Mutations in a minibinder designed against a DUF6385 domain

The target was a DUF6385 domain-containing protein from Alicyclobacillus, and the sequence used may represent one domain of it.

Target sequence: MTRPKIRARRSALIFLEQRYTVLATDEFVPLPLEDISHAVQYVYLIHNTGDADAQVFVQVGTDHESLADDLEGILTIRSNQTTVVTPLRFSKFVRLLYRCADPEKTTKLRIVFQAQILR

Starting minibinder sequence: MRYRRITERRAARLIRRLTRALERRGYSASVLLDADTGDVNVYIAPDSVLVATVRPDGRLEIHRGYPARDIERAIDRVVAAA

Backbone model:
Amino acid sequence: MTRPKIRARRSALIFLEQRYTVLATDEFVPLPLEDISHAVQYVYLIHNTGDADAQVFVQVGTDHESLADDLEGILTIRSNQTTVVTPLRFSKFVRLLYRCADPEKTTKLRIVFQAQILR
Amino acid sequence: MRYRRITERRAARLIRRLTRALERRGYSASVLLDADTGDVNVYIAPDSVLVATVRPDGRLEIHRGYPARDIERAIDRVVAAA
């Protein structure tokens, strides 16, 4: 039996990283959408460097108009805490939303999105 | 005395107005307050492109020849009214 050409092209694994340093106030703000349609894996790393608790949650969706909350729900990140968020749902797009839990305070977040993408 | 808190309230209103104006035009926008500089940065999906920055003193910077002039005009109108 002749072996058909197994692949016409080779795939390459690319590491992507996006960093955000944001001030969290009392309303949820979405980070920019990240295209995860070709991601092998991805995470958000969140470090609360400020003096108040932060709250975050993740949305996933098939397009920018069809986003649903991830099943993990709202997570609280205390002052000086670092947490990893790995959404339970997979979809084409993901974004993180953040706020300060206390409506009378603000806090500072350093947020890093990391992904391994197949070409 | 808390002059920084007053500035944060102004930034929050600007963020809401910018987000509303861009979403009304069909764009997915993220409008972020930078914790270190006080800048309000406007990103447009899907490529997370930074298109504009509003400085704490109110100056608007458009970050490239982004071809969608309706985006630039929408941002400029909101900033000018603030």

All structures were computed, and whether a mutation strengthened, weakened or maintained binding was likewise predicted rather than measured.

1. The binder mutations S30→I and R64→S together ranked far worse than the starting design, which was retained. S30, in the binder's first strand, had hydrogen-bonded to the backbone of target P30 and L31 while resting against L31 and P32. Isoleucine has no hydroxyl and adds branched bulk, a plausible drawback so close to the target's main chain. Binder R64, in a loop, had made no persistent contact. The mutant could not be placed reliably on the target, and this design alone did not separate the two mutations.

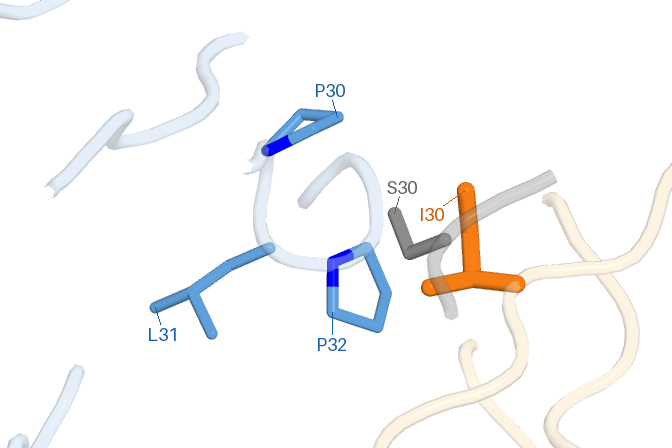
Binder mutation S30→I beside target P30, L31 and P32, with the old side chain in gray, the new one in orange and target residues in blue. These views use one predicted model apiece and draw its polar contacts as dashes; some don't hold up in repeat predictions, and the text doesn't count them.

2. S30→A alone was predicted to weaken binding and was not kept. Alanine still touched target L31 and P32, but the hydrogen bonds to the backbone of P30 and L31 were gone. Since alanine is essentially serine without its hydroxyl, the comparison suggested that this polar group contributed something that small size alone could not supply.

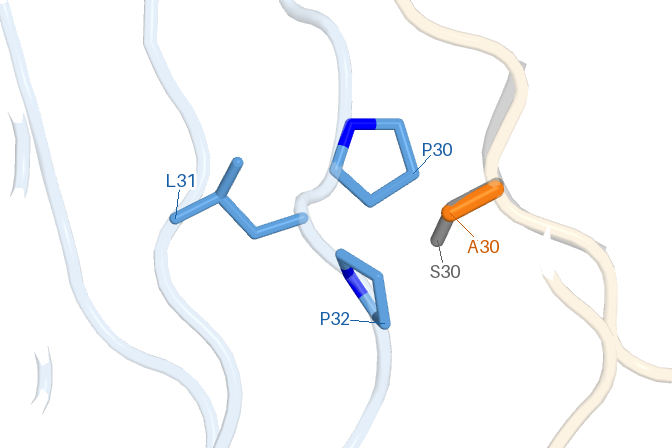
Binder mutation S30→A with target P30, L31 and P32.

3. A design carrying R5→K and L33→M was predicted to bind more tightly and became the best design so far. In the binder's first strand, M33 preserved both the main-chain hydrogen bond and the side-chain packing that leucine had made with target L23. K5, in a binder loop, only grazed target E104, where arginine had had no lasting partner. Elsewhere, binder P46 gained contact with target F93. Flexible methionine may have settled more easily against L23, but the contacts did not show which mutation mattered.

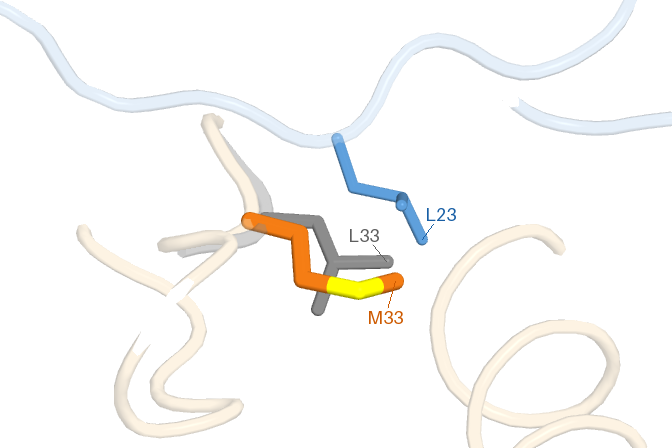
Binder mutation L33→M with target L23.

4. Combining S28→L with S30→L was predicted to be strongly deleterious, and both were discarded. Binder S28, in the loop before the first strand, had lain against target H64, while S30 had hydrogen-bonded to the backbone of target P30 and touched P32. With larger, nonpolar side chains at both sites, no dependable binding arrangement emerged. Loss of the S30 hydroxyl was a likely contributor, although a cost from L28 could not be excluded.

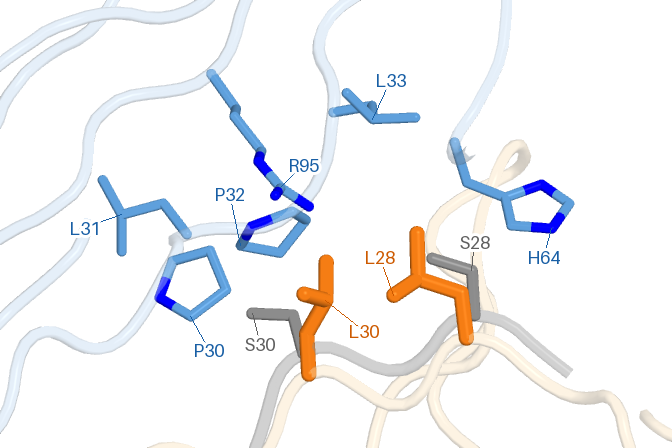
Binder mutations S28→L and S30→L with target P30, L31, P32, L33, H64 and R95.

5. The pair A12→V and S30→L ranked far worse than the best design so far and was dropped. A12, in the binder's first helix, had only brushed target T25, whereas S30 had made its hydrogen bond to the target's P30 backbone. The complex again could not be modelled with confidence. Leucine at position 30 was common to this design and the previous one, making it the likelier cause, though it was not tested alone.

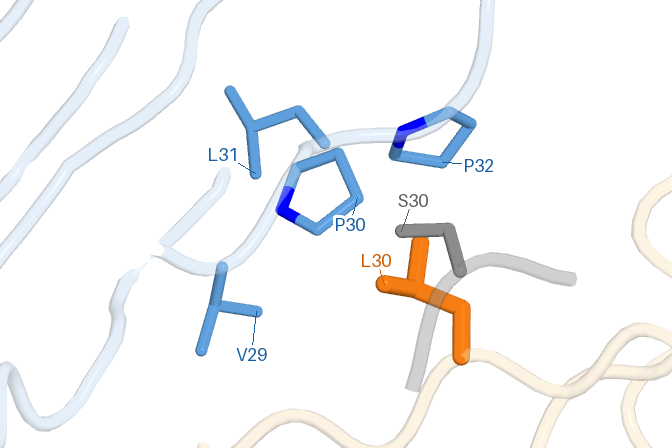
Binder mutation S30→L with target V29, P30, L31 and P32.

6. On its own, S30→I was expected to reduce affinity sharply and was rejected. The serine's contacts with target P30 and P32 gave way to an uncertain placement of the whole binder. This mutation was therefore sufficient for a large predicted loss without R64→S. Alanine also lacked the hydroxyl yet had left the binder docked, so the heavier penalty probably came from forcing a branched side chain into a tight space.

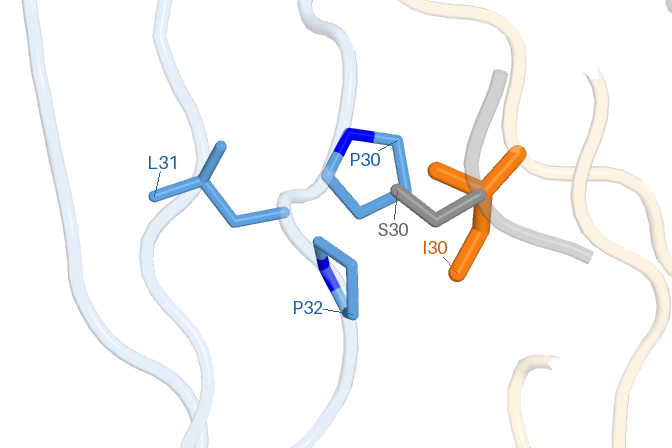
Binder mutation S30→I with target P30, L31 and P32.

7. A35→T was predicted to be beneficial and was carried forward into the new best design so far. The residue lay in the loop after the binder's first strand. Threonine kept the main-chain hydrogen bond to target T21 and the packing with V22, L23 and K108, although it no longer packed against T21 itself. Binder A12 now met target T25, and binder S30 regained its contact and backbone hydrogen bond with target L31. Since threonine acquired no new partner, the benefit may have come from a subtle reseating of the binder.

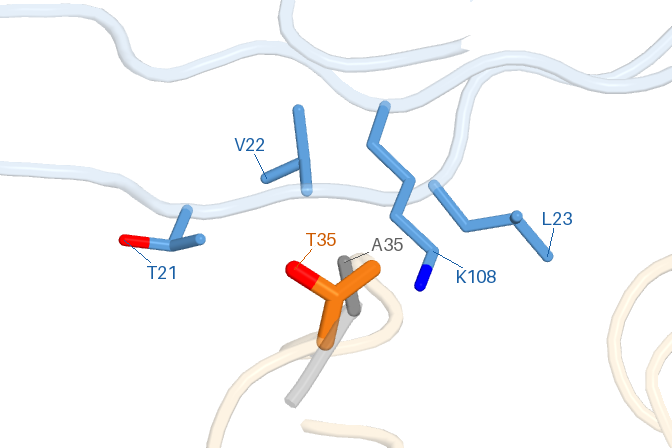
Binder mutation A35→T with target T21, V22, L23 and K108.

8. Introducing S30→F and T35→L was predicted to weaken binding greatly, so neither was adopted. Binder S30 had been bonded to the backbone of target P30 and L31, and T35 to that of target T21, but the mutant had no trustworthy docked structure. An aromatic ring at position 30 would be expected to aggravate the crowding inferred for isoleucine. The part played by L35 could not be read from this pair.

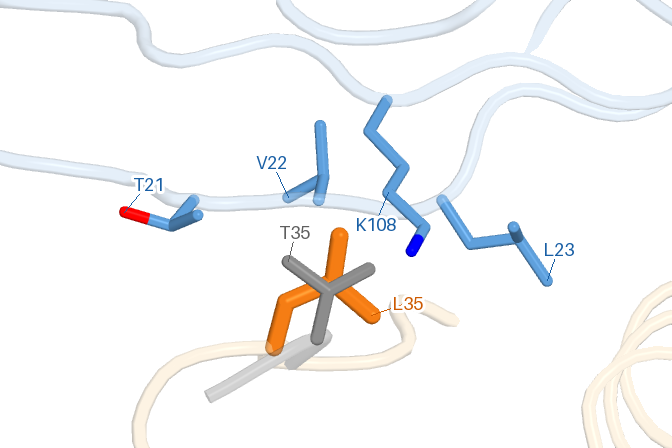
Binder mutation T35→L with target T21, V22, L23 and K108.

9. S28→D was predicted to be neutral and was not taken forward. The binder's serine had made only glancing contact with target H64 and R95. Aspartate lay against H64, hydrogen-bonded to it and formed a salt bridge with R95. A carboxylate suits such neighbours, but exposed polar pairs must compete with water, which may explain why the added interactions brought no clear advantage.

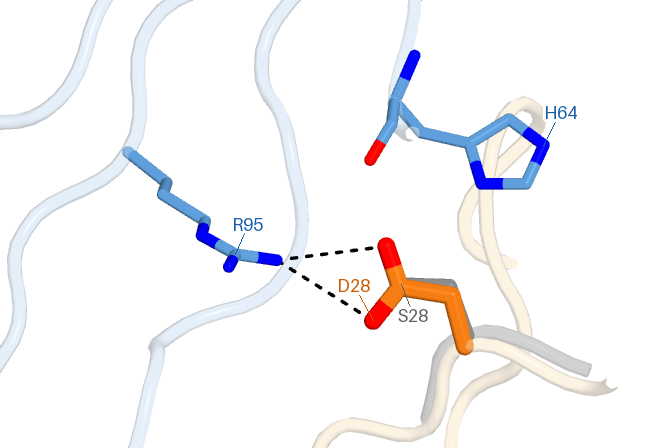
Binder mutation S28→D with target H64 and R95.

10. The design with R16→Q, S30→R and V31→K ranked much worse and was set aside. Binder R16, in the first helix, had contacted target E27, S30 had bonded to the target's P30 and L31 backbone, and neighbouring V31 had only skimmed target V29. No convincing complex was obtained. Arginine can donate hydrogen bonds but is probably too long to substitute for serine at such close range. The charge changes at positions 16 and 31 may also have contributed.

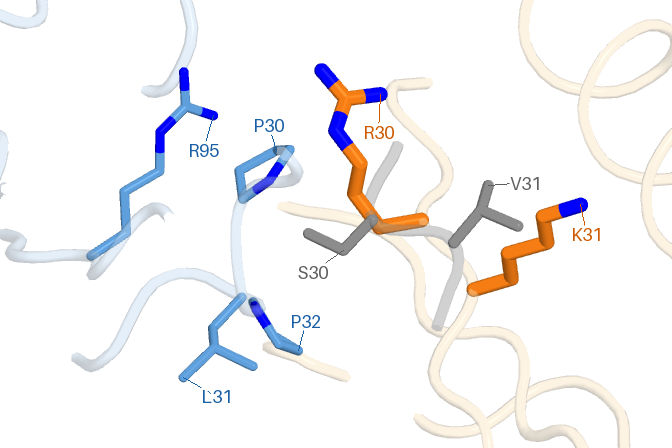
Binder mutations S30→R and V31→K with target P30, L31, P32 and R95.

11. With S28→D and R64→P together, predicted binding was essentially unchanged, and the best design so far stood. Binder D28 again hydrogen-bonded to target H64 and paired with R95. Binder position 64 made no sustained target contact as either arginine or proline. The result agreed with that for D28 alone and suggested that this loop tolerated proline.

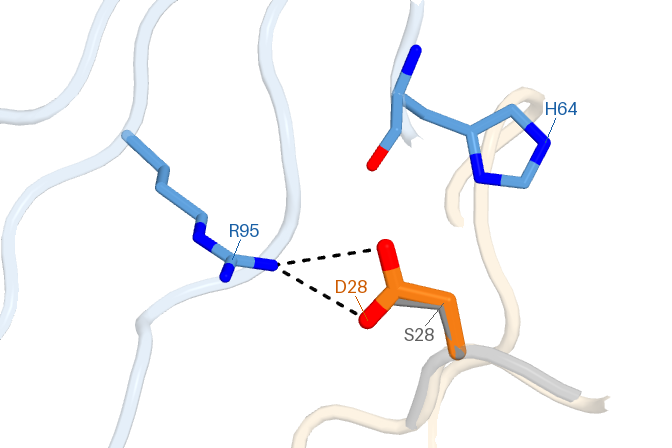
Binder mutation S28→D with target H64 and R95.

12. E8→S, L22→F and T35→E were jointly expected to reduce affinity severely and were abandoned. In the binder's first helix, E8 had lain against target L23 and hydrogen-bonded to T106, while L22 had no regular target partner. The mutant's position on the target was unresolved. Serine may have been too short to replace E8, phenylalanine may have disturbed the binder's own packing, and E35 would have brought a charge near target V22 and L23, albeit also near K108. These possibilities could not be distinguished.

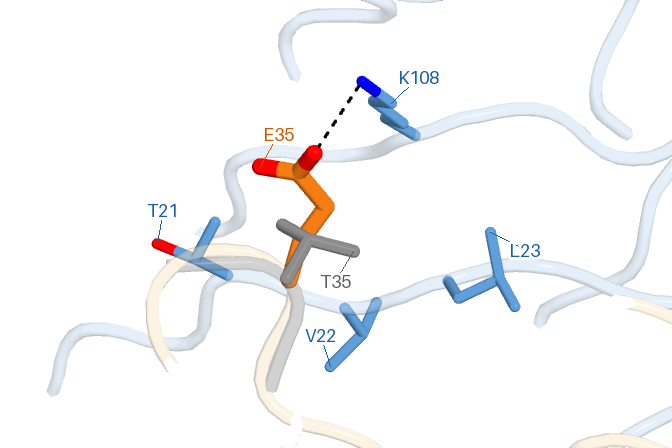
Binder mutation T35→E with target T21, V22, L23 and K108.

13. T35→L by itself ranked about level with the best design so far, and threonine was retained. Leucine maintained the main-chain bond to target T21 and packed against T21, V22, L23 and K108, while binder S30 lost its interactions with target L31. Position 35 thus appeared to accept a larger side chain and not to require a hydroxyl. This also pointed to S30→F as the main liability in design 8.

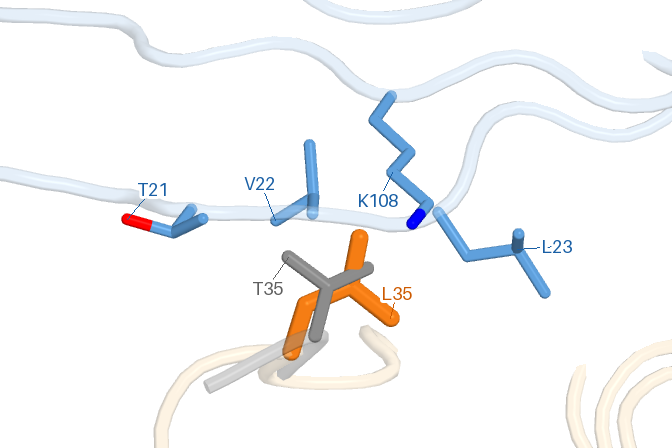
Binder mutation T35→L with target T21, V22, L23 and K108.

14. D34→N was predicted to leave affinity much as it was and was not kept. This residue of the binder's first strand had scarcely reached target T21 as aspartate, and hydrogen-bonded to it as asparagine. Neither the new bond nor removal of the negative charge appeared to matter much.

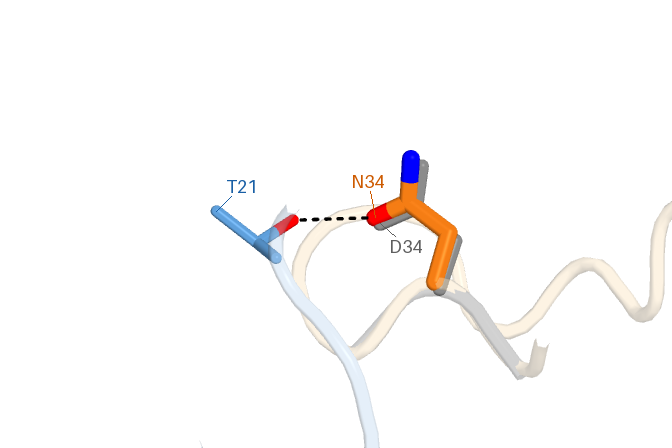
Binder mutation D34→N with target T21.

15. A design combining R16→L, L32→E and M33→F was predicted to bind far more weakly and was rejected. Binder L32, in the first strand, had nestled among target Y20, V22, L31, P32 and Y98, with M33 against target L23 and R16 against E27. The mutant could not be docked with any certainty. Placing a carboxylate in the hydrophobic patch around L32 was the most evident chemical mismatch, but the other mutations were not cleared, and L16 also removed a positive charge beside E27.

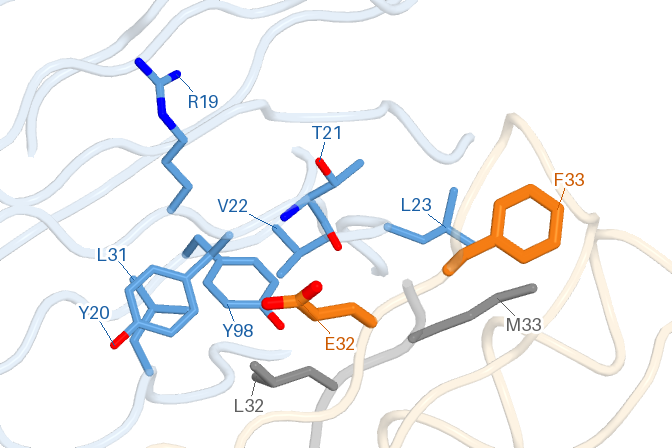
Binder mutations L32→E and M33→F with target R19, Y20, T21, V22, L23, L31 and Y98.

16. The predicted effect of R16→K was neutral, so arginine stayed. Lysine remained against target E27 and formed a salt bridge with it, while binder P46 lost contact with target F93. Either basic side chain seemed adequate opposite this acidic loop residue.

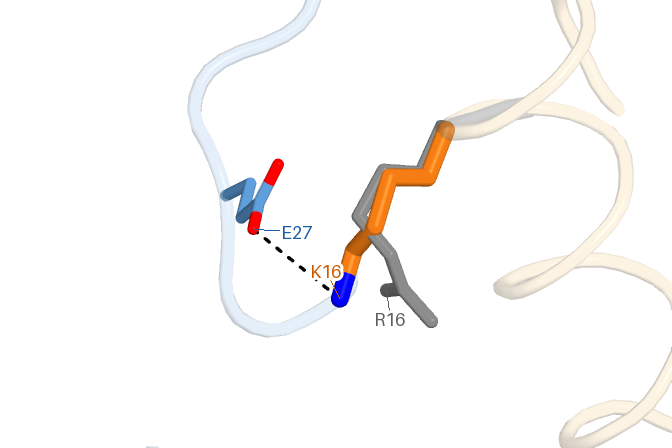
Binder mutation R16→K with target E27.

17. L32→H with A45→P was predicted to be highly deleterious and was discarded. Binder H32 still touched target V22 and P32 but had lost Y20, L31 and Y98. In a binder loop, P45 kept alanine's contact with target H64 but not with L33. Binder S30 also lost its bond to the target's L31 backbone, and P46 parted from H64 and F93. A new salt bridge from binder R16 to target D26 did not compensate. Polar histidine probably filled the hydrophobic patch poorly, although proline may separately have distorted its loop.

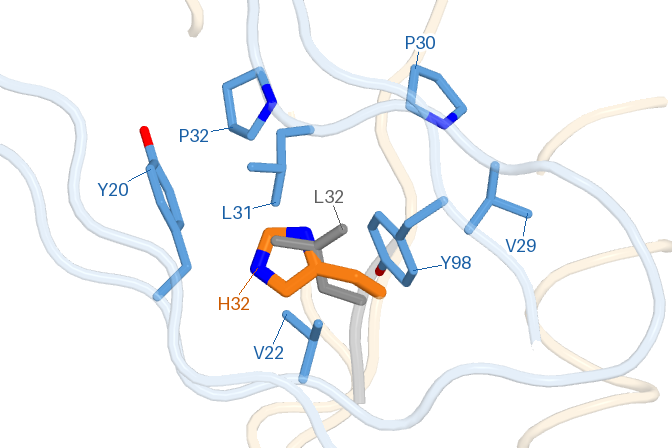
Binder mutation L32→H with target Y20, V22, V29, P30, L31, P32 and Y98.

18. Together, A12→I, M33→Y and Y43→F were expected to enhance affinity, and all were kept. Each binder residue retained its target partner: I12 lay against T25, Y33 against L23 with the main-chain bond intact, and F43, in the second strand, against P32. Binder E8 gained packing with target T106 and R16 a salt bridge with E27, while the contacts of binder A45 with target L33 and binder P46 with target F93 were lost. Larger side chains at 12 and 33 may have covered the target more fully, and the hydroxyl at 43 seemed dispensable, but no single mutation could be credited.

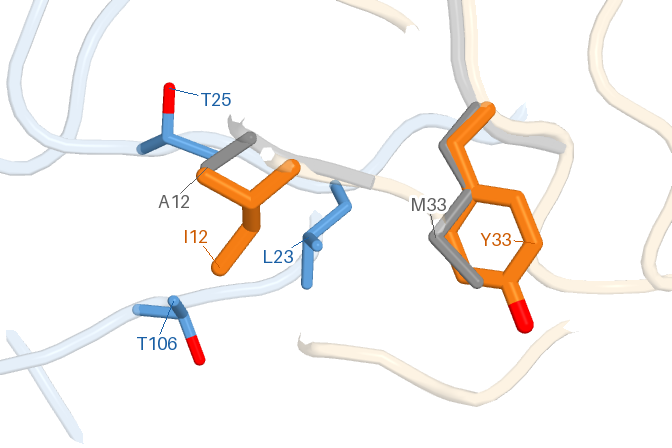
Binder mutations M33→Y and A12→I with target L23, T25 and T106.

Design 18 was the best overall. It differed from the start by R5→K, A12→I, L33→Y, A35→T and Y43→F, ranked far better, and had a confidently predicted interface.

Final minibinder sequence: MRYRKITERRAIRLIRRLTRALERRGYSASVLYDTDTGDVNVFIAPDSVLVATVRPDGRLEIHRGYPARDIERAIDRVVAAA

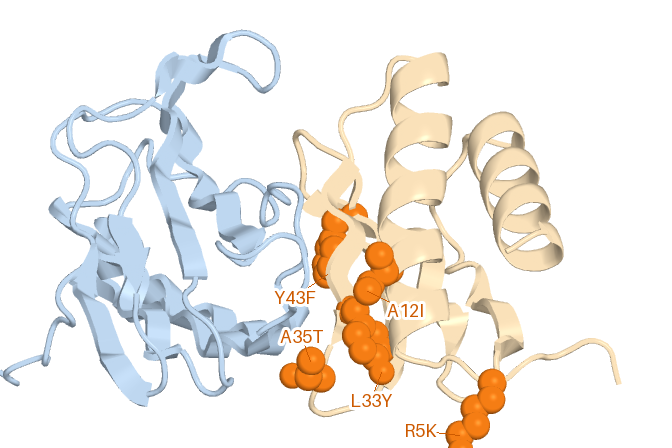
The final complex, with the target in pale blue, the binder in pale orange and side chains that differ from the start as orange spheres.

The predictions favored a binder whose first strand and following loop ran along the target's T21–L23 strand, with main-chain hydrogen bonds from positions 33 and 35. Position 30 was best left as serine, small enough to approach the backbone of target P30 and L31 and able to bond to it. Position 32 suited leucine, set among target Y20, V22, L31, P32 and Y98. Position 33 accommodated sizeable hydrophobic or aromatic side chains against target L23, and at 35 threonine was preferred to alanine, with leucine about equal to threonine.

Around this core, the favored design placed binder E8 at target L23 and T106, I12 at T25, F43 at P32, and A45 and P46 at H64. Binder S48 bonded to the target's L33 backbone, and R16 and R20 paired with target E27, with lysine also acceptable at 16. Extra polar contacts from positions 28 and 34 offered no predicted gain. The predictions argued most clearly against bulk or loss of the hydroxyl at position 30 and, from combined mutations only, against a charged or polar residue at 32.